# Substitutions at the interface of an antibody Fv with CyaY

Target, the iron-sulfur cluster assembly protein CyaY from Gammaproteobacteria: MKDHEYHALVDAFFQYVEDTIDESYPDIDCERAGGILTLVFENKTKVILNKQEPLHQIWVATRENGYHFELQGEQWTDNRFGLEIKALLGKACSDQSGEPVTFP

Starting antibody Fv: VH: EVQLVQSGAEVKKPGSSVKVSCKASGYTFTSYFMHWVRQAPGQGLEWIGEIYPKKDYTKYNQKFKDRATLTVDKSTSTAYMELSSLRSEDTAVYYCARLPEQDLFDDEDVWGQGTLVTVSS VL: DIQMTQSPSSVSASVGDRVTITCKASQSINLYLAWYQQKPGKSPKLLIYKVGNLQSGVPSRFSDSGSGTDFTLTISSLQPEDFATYFCQQVLLPPATFGGGTKVEIK

Binder residues are marked HC (heavy chain) or LC (light chain), and numbering runs sequentially along each chain rather than by an antibody scheme. All structures and binding outcomes were predicted computationally, and none was measured.

The site covered a face of the CyaY β-sheet, including Ile36, Ile48, Trp59, Ala61 and His68, with a helical segment and a loop beside it. In the starting model, HC Tyr52, Lys55 and Tyr57 gathered around target Pro54 in the helical segment, and HC Lys55 formed a salt bridge with target Asp3. HC Phe33, Glu101, Gln102 and Leu104 surrounded target Trp59. LC Gln27, Ser28, Asn30, Tyr32 and Lys50 made hydrogen bonds around target Lys46 and along the stretch from Thr62 to Gly66, many of them to backbone. LC Leu92 and Leu93 covered target Ile48.

Each variant was built on the best design up to that point, called the working design, and compared with it.

## CDR-H3 and the light-chain contacts

HC L104Q + LC N30G + LC K50Y greatly decreased predicted affinity. HC Leu104 had rested against target Trp59 and His68. LC Asn30 had hydrogen-bonded to the backbone of target Lys46 and Thr62, and LC Lys50 to that of target Glu64. Glutamine is more polar than leucine and glycine has no side chain to offer, so several interactions may have weakened together. The variant could not be placed reliably on the target, and the starting design was kept.

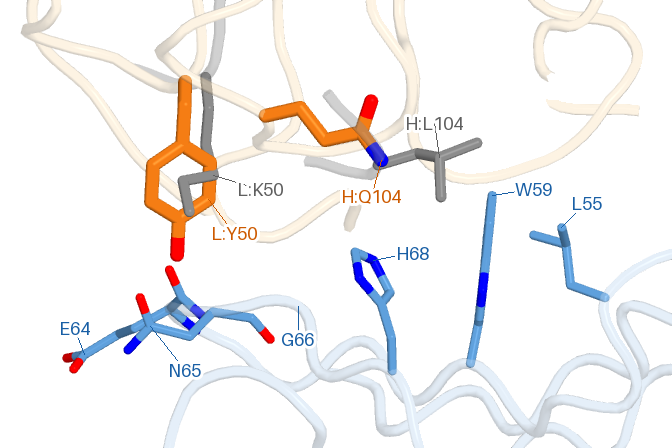
HC L104Q and LC K50Y overlaid on the starting pose near target Trp59, Glu64 and His68, with old side chains in gray, new ones in orange and target residues in blue. Only one of the repeated predictions is pictured each time, with dashes for its possible hydrogen bonds; the text follows the consensus of the predictions, so the two can differ.

With HC Y52V + HC L104G + LC N30H, predicted binding was also sharply reduced. HC Tyr52 had lain against target Pro54 and Leu55. Shrinking it along with HC Leu104 presumably removed packing surface at two places, while histidine may not reproduce the hydrogen-bond geometry of LC Asn30. No dependable structure emerged to distinguish these possibilities.

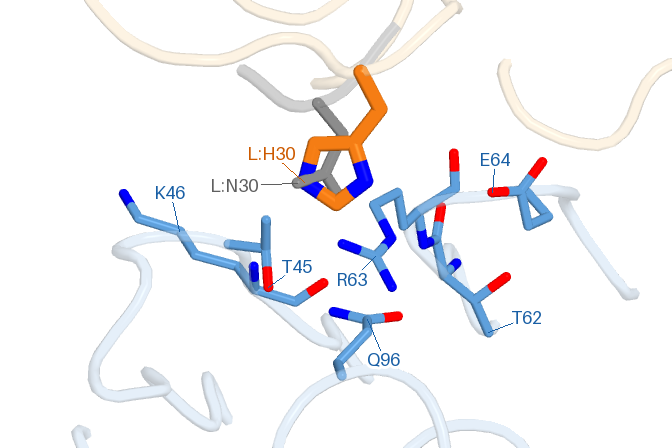
LC N30H beside target Lys46, Thr62 and Arg63.

Predicted affinity increased with LC L31K + LC L92V, and this variant became the working design. LC Leu31 had lain against target Glu64, whereas the new lysine only grazed target Arg63. LC Val92 made light contact with target Ile48 and Ala61, replacing leucine's firmer packing against Ile48. Elsewhere, HC Gln102 lost its backbone hydrogen bond to target His68, and HC Leu104 left target Trp59. These thinner contacts did not explain the gain. Lysine may suit the neighbourhood of an acidic residue better than leucine does, but neither substitution was tested alone.

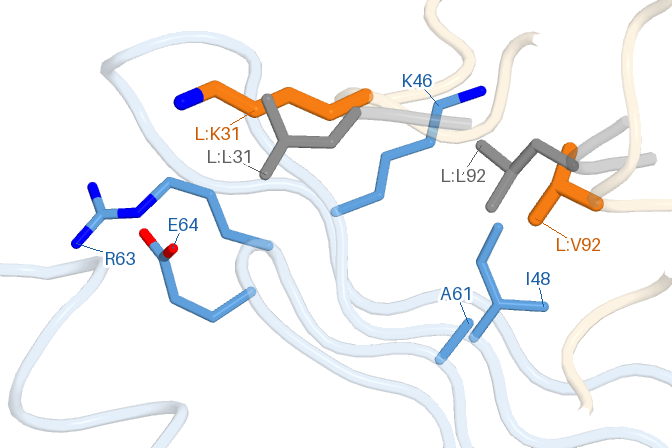
LC L31K and LC L92V with target Ile48, Ala61, Arg63 and Glu64.

LC S28G + LC N30H caused a large decrease in predicted affinity. LC Ser28 had hydrogen-bonded to the backbone of target Lys44 and, through its own backbone, to target Lys46. LC Asn30 had bridged that strand and the neighbouring loop while leaning on target Arg63. The variant's placement was uncertain, but a more flexible CDR-L1 carrying a bulkier ring could have disturbed these closely spaced bonds.

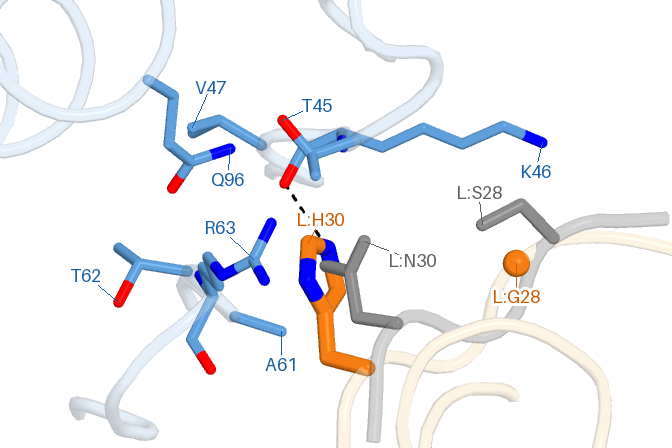
LC S28G and LC N30H near target Thr45, Lys46, Thr62 and Arg63.

## The heavy-chain loops at target Pro54, Trp59 and Arg80

For HC Y57D + HC L104K, predicted binding was strongly reduced. HC Tyr57 had packed against target Pro54, while HC Leu104 by now only brushed target Arg80. Aromatic rings pair well with proline, and aspartate offers no comparable surface. The lysine also brought a positive charge toward an arginine, but without a reliable model neither substitution could be singled out.

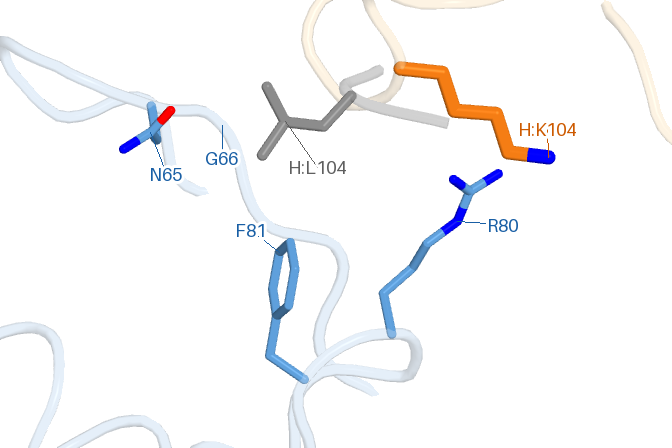
HC L104K overlaid on the working design's pose near target Gly66, Arg80 and Phe81.

The single substitution HC F33M lowered predicted affinity by a wide margin. HC Phe33 had sat against target Trp59, and the methionine variant gave no trustworthy complex. Since methionine is also hydrophobic, the result suggested that the flat, rigid ring mattered, either for meeting the target or for supporting the adjacent binder loops.

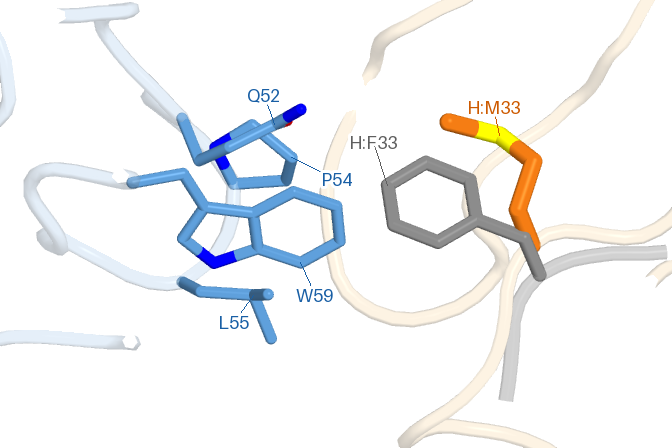
HC F33M overlaid on the working design's pose with target Gln52, Pro54, Leu55 and Trp59.

Predicted binding of HC Q102Y + HC F105W + LC P94T was greatly reduced. In the working design, HC Gln102 contacted target Trp59, HC Phe105 lay against target Arg80, and LC Pro94 just reached target Asn50. Two larger rings may have crowded CDR-H3, or losing the proline may have loosened CDR-L3. The modelled complex was too uncertain to confirm either idea.

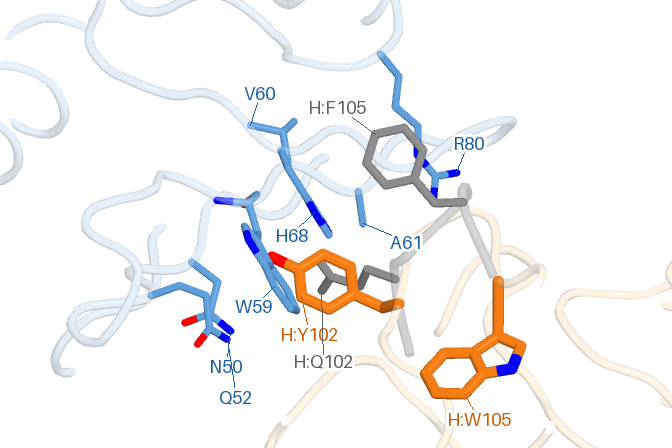
HC Q102Y and HC F105W among target Trp59, His68 and Arg80.

HC L104V alone produced a steep decrease in predicted affinity. The contacts did not account for this, as the leucine had only skimmed target Arg80 and the variant could not be positioned with confidence. Valine is shorter and branches next to the backbone, which may have altered the shape of CDR-H3.

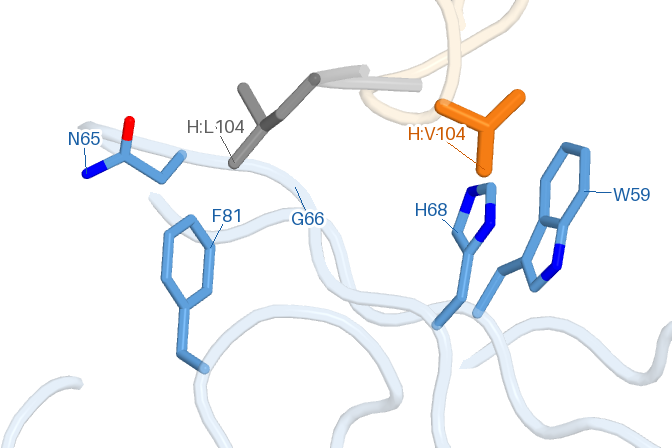
HC L104V overlaid on the working design's pose near target Trp59, Gly66 and His68.

With HC F105D, predicted binding was again much reduced. The phenylalanine ring had packed against target Arg80. Aspartate could in principle pair with that arginine, but no credible bound arrangement was found. A nearby opposite charge was evidently not enough, perhaps because the short carboxylate was poorly placed or unfavourable in an already acidic loop.

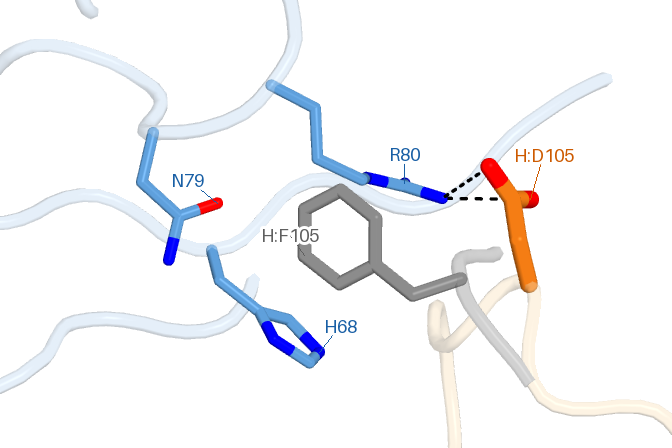
HC F105D beside target His68, Asn79 and Arg80.

HC L104K + HC F105V + LC L93I greatly increased predicted affinity, and all three substitutions were carried forward. HC Lys104 packed against target Arg80 despite their like charges, and HC Val105 had no consistent contact with the target. LC Ile93 kept leucine's contact with target Ile48 but lost that with Ile36.

New interactions appeared at unchanged positions. HC Asp103 formed a salt bridge with target Arg80, HC Tyr57 reached target Glu53, and LC Val92 settled against target Ile48. The gain may therefore have come from a broader adjustment of the interface, though no single substitution could be credited. HC Lys104 had earlier accompanied a large loss alongside HC Y57D, so its companions appeared to matter.

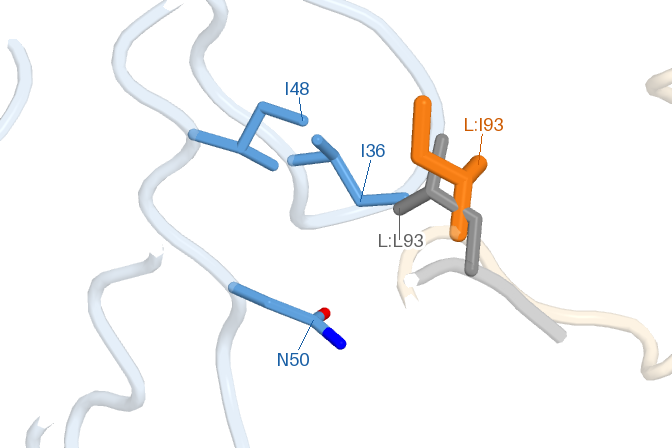
LC L93I with target Ile36, Ile48 and Asn50.

## The central sheet and its flanking contacts

Predicted affinity fell sharply with HC Y52F + LC N30G. Phenylalanine retained the ring that had met target Pro54 and Leu55, losing only the hydroxyl. Glycine removed the side chain of LC Asn30, which had bonded to the backbone of target Lys46 and Thr62 and packed against Lys46 and Arg63. That was the larger chemical change, but the variant had no reliable structure and the two effects could not be separated.

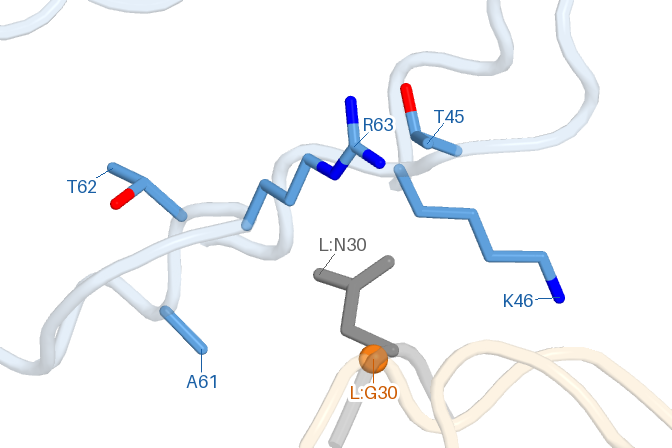
LC N30G near target Lys46, Thr62 and Arg63.

HC Q102Y + HC K104L + LC N30Y reduced predicted binding severely. The replaced residues had contacted target Trp59, target Arg80 and the target backbone at Lys46 and Thr62, respectively, and the new contacts could not be established. Tyrosine may have been too large for the niche of LC Asn30. Leucine had served at HC position 104 before, but was not necessarily suited to the altered loop.

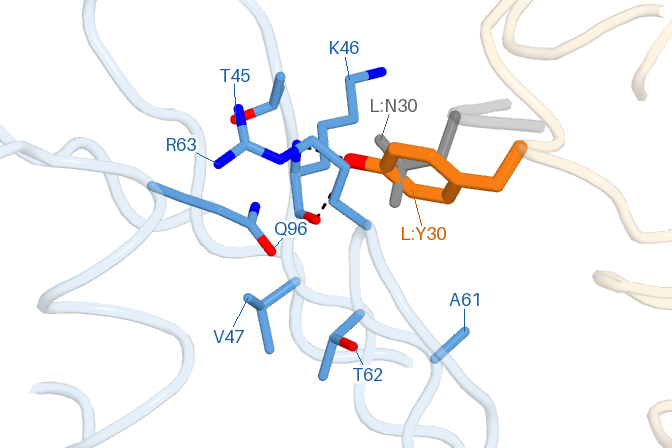
LC N30Y among target Thr45, Lys46, Thr62 and Arg63.

For HC Y52F + HC Q102M, the decrease in predicted affinity was large. HC Phe52 kept the packing against target Pro54 and Leu55, and HC Met102 extended beyond target Trp59 to Ala61 and Gly66. However, LC Lys50 lost its hydrogen bonds to target Asn65 and the backbone of Glu64. That loss, or the missing tyrosine hydroxyl, may have outweighed the added hydrophobic contact.

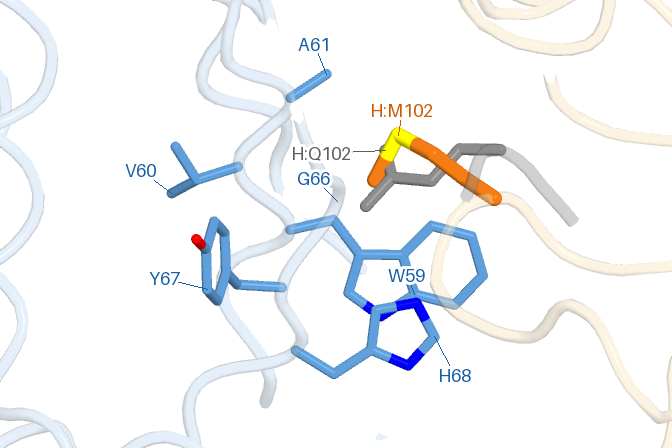
HC Q102M with target Trp59, Ala61, Gly66 and His68.

HC Q102F on its own improved predicted binding and was adopted into the working design. Where glutamine had packed only against target Trp59, phenylalanine lay across Trp59, Val60, Ala61, Gly66 and His68, and its backbone hydrogen-bonded to His68. HC Asp103 also gained a backbone hydrogen bond to target Arg80. The ring probably filled a shallow space over the small alanine and glycine, between the target's aromatic side chains. Tyrosine and methionine had been tried here only in combinations, so their individual effects remained unknown.

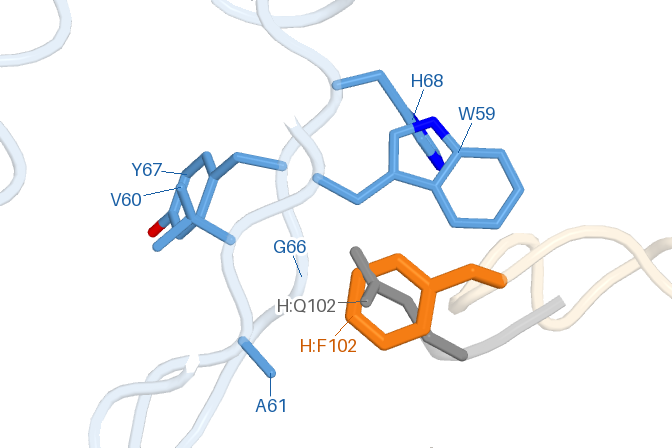
HC Q102F with target Trp59, Val60, Ala61, Gly66 and His68.

With HC Y52W + HC K104Y + LC Q27W, predicted affinity decreased greatly. HC Tyr52 had covered target Pro54 and Leu55, HC Lys104 had come to rest against target His68, and LC Gln27 had hydrogen-bonded to target Lys46. Three bulkier aromatic residues may have crowded the interface and cost that bond, although no convincing complex was available to show it.

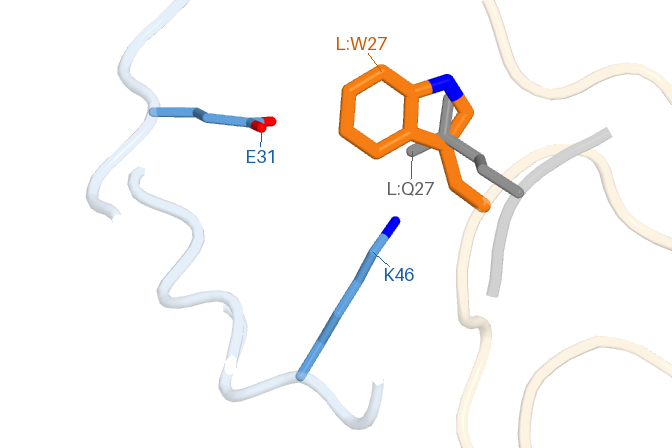
LC Q27W overlaid on the working design's pose near target Glu31 and Lys46.

## The whole interface

The best design carried HC Q102F + HC L104K + HC F105V + LC L31K + LC L92V + LC L93I. Its predicted binding was greatly improved over the start, and its interface was modelled with confidence.

Final design: VH: EVQLVQSGAEVKKPGSSVKVSCKASGYTFTSYFMHWVRQAPGQGLEWIGEIYPKKDYTKYNQKFKDRATLTVDKSTSTAYMELSSLRSEDTAVYYCARLPEFDKVDDEDVWGQGTLVTVSS VL: DIQMTQSPSSVSASVGDRVTITCKASQSINKYLAWYQQKPGKSPKLLIYKVGNLQSGVPSRFSDSGSGTDFTLTISSLQPEDFATYFCQQVVIPPATFGGGTKVEIK

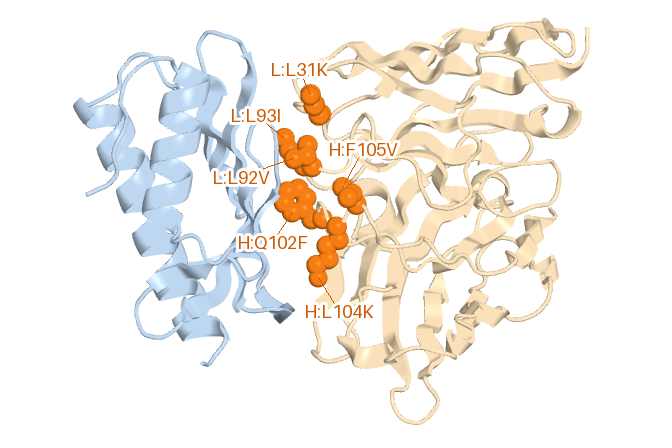
The final complex, with CyaY in pale blue, the binder in pale orange and side chains that differ from the start as orange spheres.

The predictions favoured aromatic packing at the centre of the site and over the helical segment. HC Phe102 covered the sheet between target Trp59 and His68, and was the only gain traced to a single substitution. HC Phe33, Tyr52 and Tyr57 enclosed target Pro54 in the final model, while the aliphatic LC Val92 and Ile93 covered target Ile48.

Around this core, the favoured design kept polar side chains at LC Gln27, Ser28, Asn30, Tyr32 and Lys50, bonding to target Lys44, Lys46 and the stretch from Thr62 to Gly66. It also held three salt bridges: HC Lys55 with target Asp3, HC Asp103 with target Arg80, and LC Lys31 with target Glu64.

The predictions argued most directly against methionine at HC position 33, valine at HC 104 and aspartate at HC 105, each tested alone. Every variant that replaced LC Asn30 or HC Tyr52 also had much lower predicted affinity, though always alongside other changes. On that evidence, they favoured preserving the compact amide against the target backbone and the rings around target Pro54, while extending flat hydrophobic contact across the sheet.